The target is a ROK family protein from Carnobacterium iners. Its site combines an exposed β-strand, the loop that follows it and a largely nonpolar helical face.

Target sequence: MTTKEVFEQYFKGVEGYQAIIEEIADNLAQGIYAVGSLVDPHKIVFGGSVIVHNPFLLTSIKEKLNHYLIEEQETLLERLFISQLAQDNGILGAGLSVFK

Starting minibinder, 77 residues: SNEIYFNFEAFADYARAWKELKAIIEEELGDSEEARERAPVLFLAFIEAYSEREEAGEEIDDEVFDEIMDEVLAESQ

Predicted starting complex, target first:
């Protein structure tokens, strides 16, 4: 099921899709935690129209991420942003290079 | 720069990819330091490959998703 299909059902009010979105957010937060622990990025930027128009999704991701972070990692929560350029249709990827 | 960008139009596919990569790596390496380092590397590679397909104008259905996964896993060998 695609992101588009999930959010289409959610906005139609189809029962159970809020829980589906929360499960997806939890899985993604686990991946973000793992990436953040490995590369310690200066910032993580979220783009695309879905998150730009539904910023509560970032709040949800932060809440789930907080379950995995230890005290020394908590500043990661301050380094998550929604892109001001995210109005494009997701043509941009997440593949920024990591430098030491 | 060490910045990471997530395309949230791919939100569900990114979450699925992480779940699958984590499961594959845990089966192969267990809950080890090597597993904890390798899984996120593969996840970033998936995101990059996925984004390249999108930039090329491909629609990412289940078959293309599986192709990207296979490519990422094969390159990590």
């Amino acid at each position: 099921m695609t992101t588009k299909e999930v959010f289409e059902q959610y906005f139609k009010g189809v029962e159970g899709y809020q829980a589906i979105i929360e499960e997806i957010a939890d899985n993604l937060a686990q991946g973000i935690y793992a990436v953040g622990s490995l590369v310690d990025p200066h910032k993580i930027v979220f783009g695309g129209s879905v998150i730009v128009h539904n910023p509560f999704l970032l709040t949800s991701i932060k809440e789930k991420l907080n379950h995995y972070l230890i005290e020394e990692q908590e500043t990661l929560l301050e380094r998550l942003f929604i892109s001001q350029l995210a109005q494009d249709n997701g043509i941009l990827g997440a593949g920024l290079s990591v430098f030491k | 720069s060490n910045e990471i960008y997530f395309n949230f139009e791919a939100f569900a596919d990114y979450a699925r990819a992480w779940k699958e990569l984590k499961a594959i790596i845990e089966e192969e390496l267990g809950d080890s330091e090597e597993a904890r380092e390798r899984a996120p590397v593969l996840f970033l590679a998936f995101i990059e490959a996925y984004s390249e397909r999108e930039e090329a104008g491909e629609e990412i259905d289940d078959e293309v998703f599986d192709e990207i996964m296979d490519e990422v896993l094969a390159e990590s060998q």

The binder's first strand pairs with target K43 to G47, while its first two helices lie against the target helix running through I24 to V39. Structures and effects alike are computational here: a prediction, not an assay, decides each outcome. Each design is compared with the parent sequence, the best so far, and only helpful substitutions are carried forward.

E54D shortens a glutamate in the binder's second helix that has no stable contact with the target. The substitution is predicted to be harmless. Aspartate finds no partner either and keeps the charge, which probably explains the indifference.

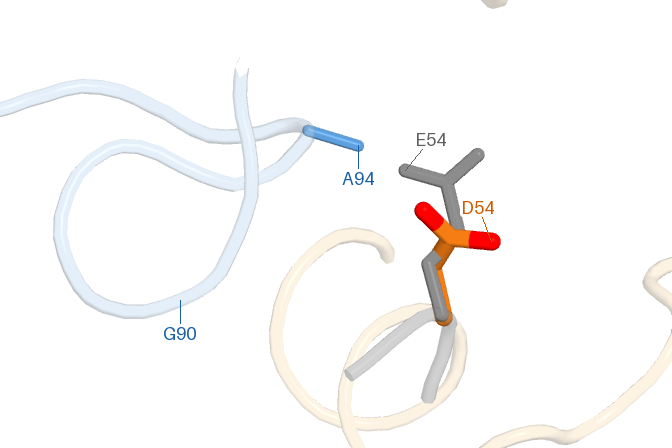
E54D is shown with target G90 and A94, with the old side chain gray, the new one orange and target residues blue, as in every close-up. The close-ups each come from a single predicted structure, whose polar contacts are dashed; the discussion ignores those that don't recur across predictions.

F11Y adds a hydroxyl to a first-helix ring that touches target T3, F7, I24, A25 and L28. The prediction is neutral. Tyrosine gives up A25 and T3, including a backbone hydrogen bond to the latter, but reaches target L57 and I61, so gains may offset losses.

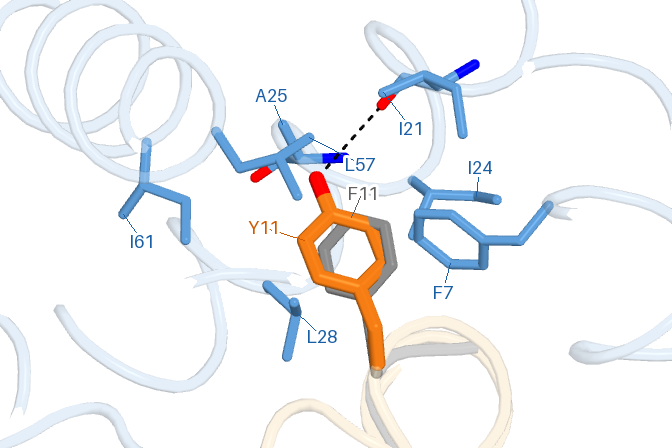
F11Y among target F7, I24, L28, L57 and I61.

F43N replaces a second-helix phenylalanine resting on target G31. It is predicted to be very harmful, and the binder can no longer be placed reliably. Glycine leaves a hollow in a helix surface that a ring can cover, and a small polar amide probably cannot.

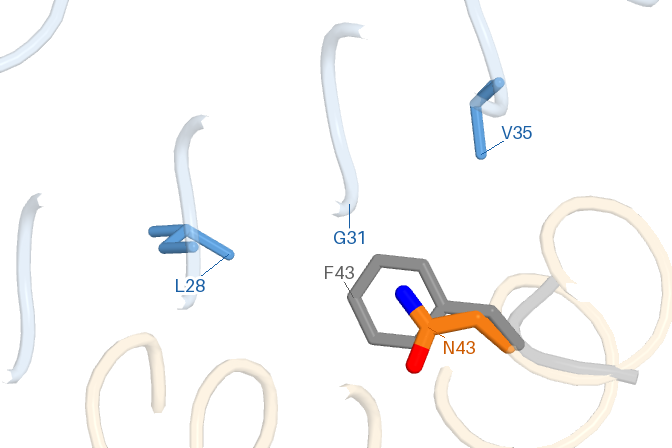
F43N, laid onto the parent's pose, with target L28, G31 and V35.

E55K reverses a charge in the second helix, at a position with no lasting target contact. This design is predicted to fare like the parent sequence. Lysine also stays unengaged, suggesting that charge matters little here.

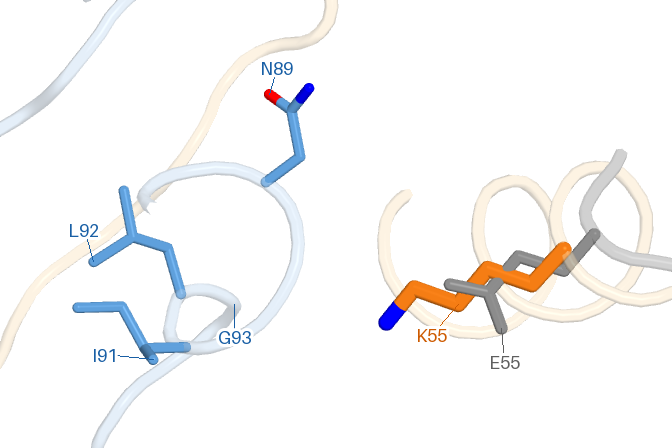
E55K with target N89, I91, L92 and G93.

N7H alters a strand residue that only grazes target G47 and G48. The computed effect is harmless. Histidine meets target L92 and G93 while binder F8 loses target L28 and F46, perhaps an even trade.

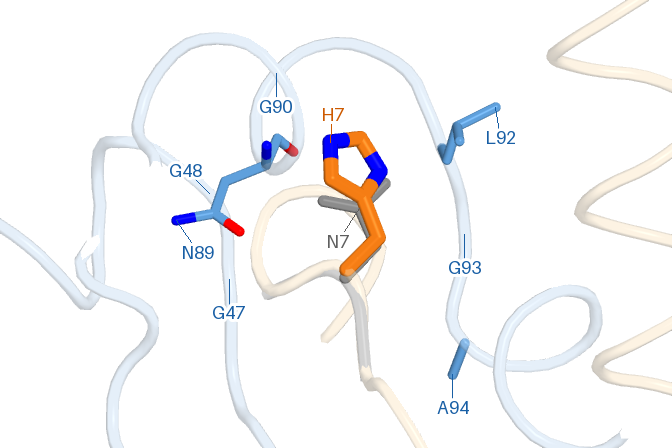
N7H with target G47, G48, L92 and G93.

W18L removes a first-helix indole lying across target Q30, G31 and A34. The substitution is predicted to be harmful. The binder shifts, leucine settles against target E23, I24 and N27, and binder F11 loses target A25 and L28. The broad ring seems to hold the helices in register.

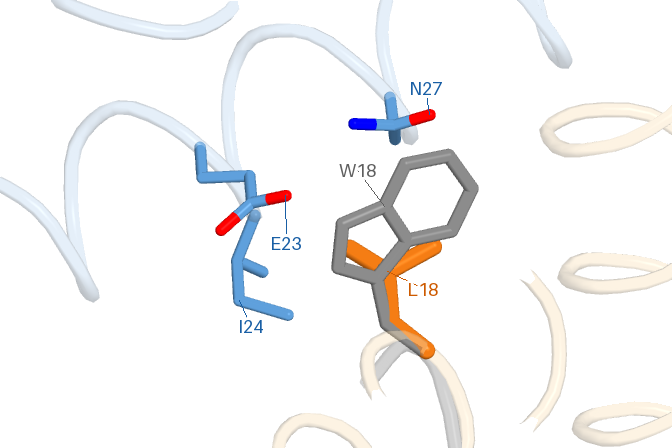
W18L, with the old binder laid onto the new pose, beside target E23, I24 and N27.

N2L changes a residue just before the binder's strand, which touches target P41 and hydrogen bonds to the backbones of D40 and H42. No real difference is predicted. Leucine keeps the main-chain bond to H42, and new nonpolar contacts with target V39 and V98 may compensate for the rest.

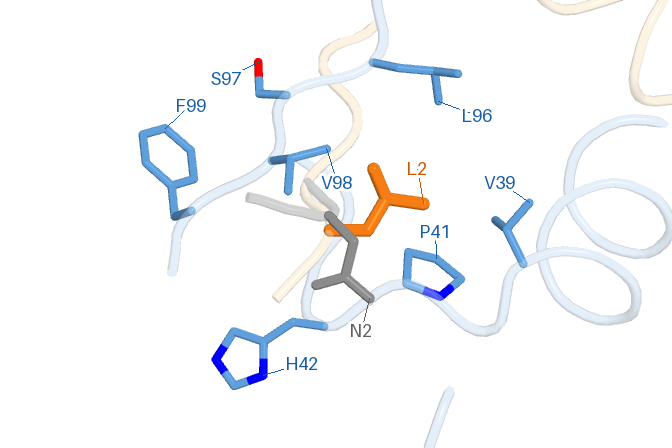
N2L with target V39, P41, H42 and V98.

Y5T trims a strand tyrosine that lies over target V45, G47 and A94. The change is predicted to be harmless. Threonine retains only V45, so the ring appears dispensable, at least when its replacement is well suited to a strand.

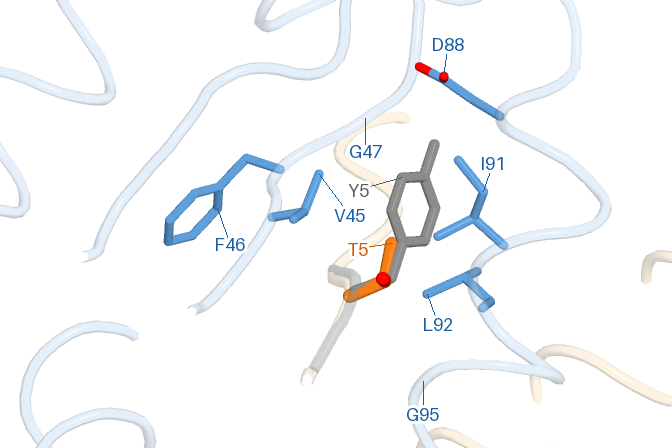
Y5T beside target V45, F46 and G47.

E9D shortens an acidic loop residue that touches target G48 and hydrogen bonds to T3, S49 and V50. This is predicted to be helpful, and D9 enters the parent sequence. Aspartate makes the same contacts, while binder F43 gains target L28. The local contacts do not explain the improvement, though a shorter side chain may lose less freedom in forming those bonds.

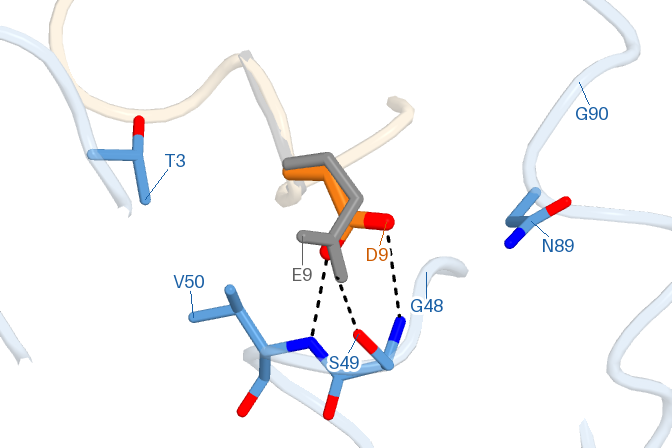
E9D with target T3, G48, S49 and V50.

E37R puts a positive charge in place of a second-helix glutamate that leans on target L38. The predicted effect is severely harmful. Arginine only brushes L38, a change too small to explain so large a loss; its charge or bulk may be responsible.

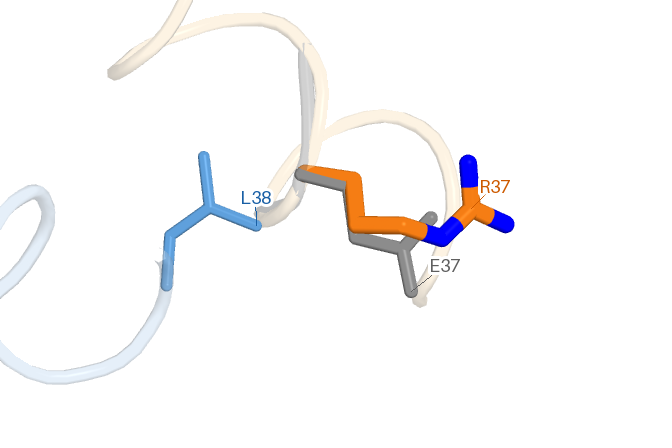
E37R beside target L38.

F8P replaces a loop phenylalanine that nestles among target L28, F46, I51, L57 and I61 and forms a backbone hydrogen bond with G47. It is predicted to be very harmful. Proline touches only F46, G47 and I51, and the bond disappears. Its constrained backbone and missing amide hydrogen probably disrupt the end of the strand pairing.

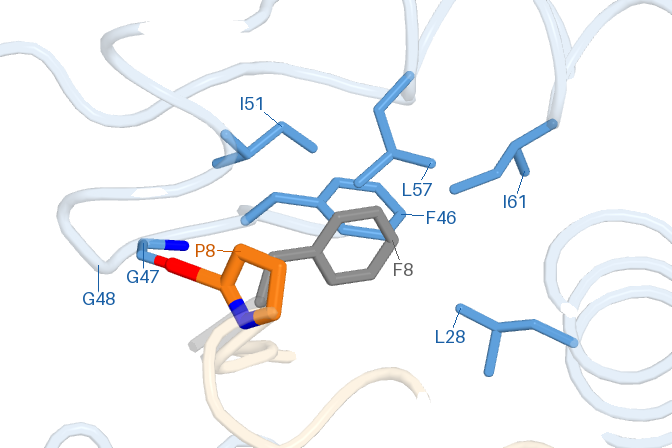
F8P with target L28, F46, G47 and I51.

F11M exchanges the first-helix ring, now against target T3, F7, I24, A25, L28 and L57, for a flexible nonpolar chain. The prediction marks it as helpful, so M11 joins D9 in the parent sequence. Methionine lets go of A25 and L28 but keeps the others, along with the backbone bond to T3 that tyrosine loses. An easier fit may matter more than the area covered.

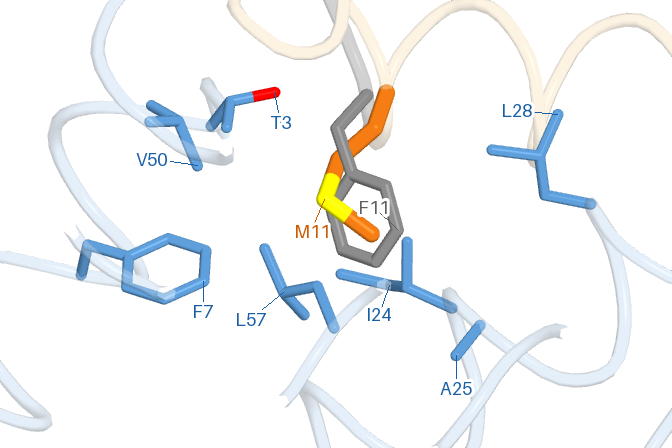
F11M among target T3, F7, I24, L28 and L57.

L44K introduces a charge where the second helix rests on target V35. A strongly harmful effect is predicted. Lysine moves to target V39, and binder P40 also loses V35. Despite gains elsewhere, placing a charged group on this nonpolar patch is probably costly.

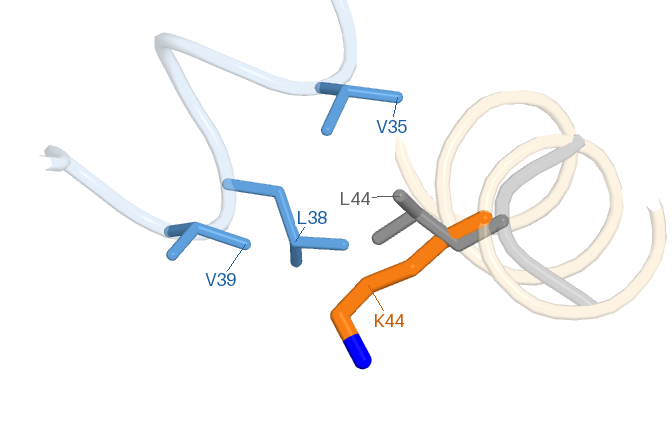
L44K with target V35, L38 and V39.

F8M returns to the loop phenylalanine among target L28, F46, I51, L57 and I61. The substitution is predicted to be helpful and is added to the parent sequence. Like proline, methionine loses L57 and I61, but it preserves L28 and the backbone bond to target G47. Binder D9 drops a hydrogen bond to target S49, so the benefit presumably reflects a more relaxed fit rather than added contacts.

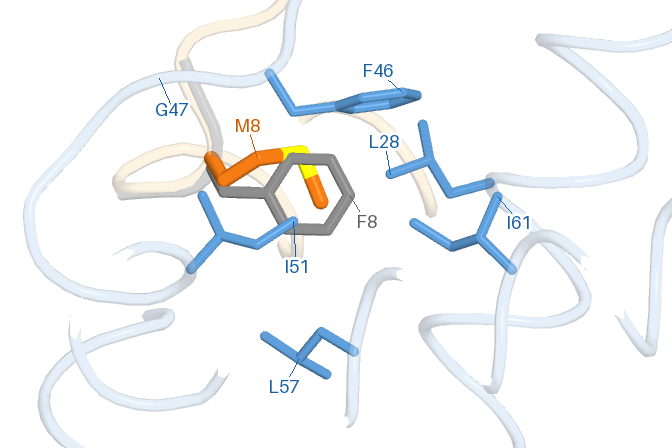
F8M with target L28, F46, G47 and I51.

I4V shrinks a strand residue that touches target V39 and P41 and pairs with the backbone of K43 and V45. It is predicted to be harmless. Valine trades V39 for target V35 and preserves the pairing, which is likely the position's main role.

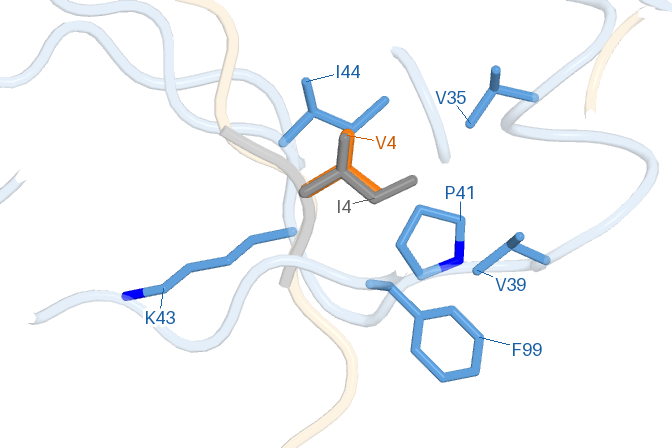
I4V with target V35, V39, P41 and K43.

I4L moves the branch point of the same isoleucine, beside target V39 and P41. The predicted outcome is neutral. Leucine adds target V35 and I44 with the pairing intact, suggesting that several aliphatic shapes serve equally well.

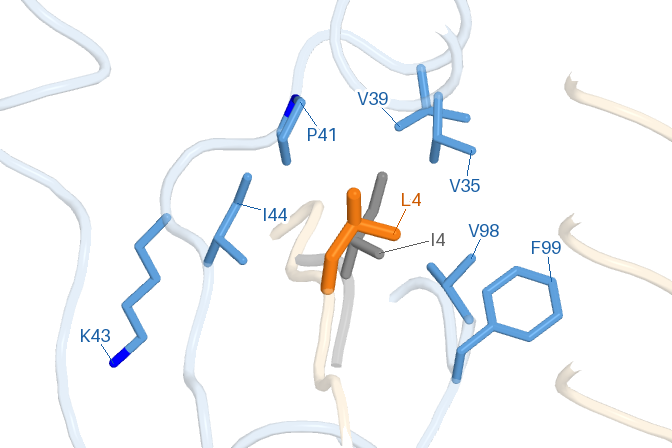
I4L with target V35, V39, P41 and I44.

The best design is F8M+E9D+F11M, which has a confidently modelled interface and is predicted to be far better than the starting binder.

Final sequence: SNEIYFNMDAMADYARAWKELKAIIEEELGDSEEARERAPVLFLAFIEAYSEREEAGEEIDDEVFDEIMDEVLAESQ

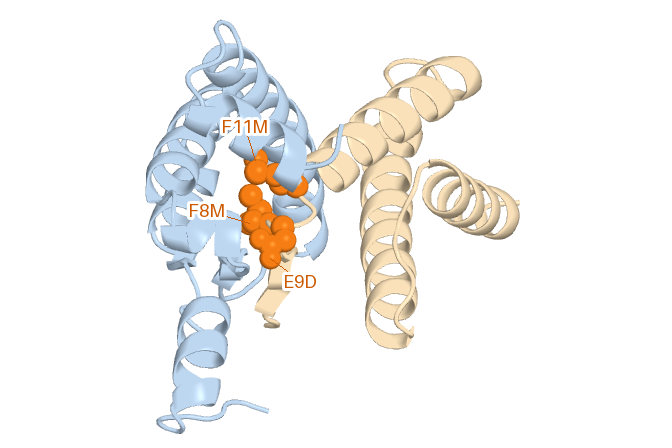
The final complex, with the target pale blue, the binder pale orange and the side chains of F8M+E9D+F11M as orange spheres.

Against this target, the predictions favor a binder whose backbone at positions 4, 6 and 8 pairs with target K43, V45 and G47. They prefer methionine to phenylalanine at binder positions 8 and 11, and aspartate to glutamate at position 9, facing the target's S49 and V50 loop. Over target G31 they favor the broad rings of binder W18 and F43, with nonpolar L44 against target V35. Binder positions 2, 4, 5, 7, 54 and 55 tolerate the substitutions tried, without benefit. The changes to avoid in the binder are proline at 8, smaller nonaromatic residues at 18 or 43, arginine at 37 and lysine at 44.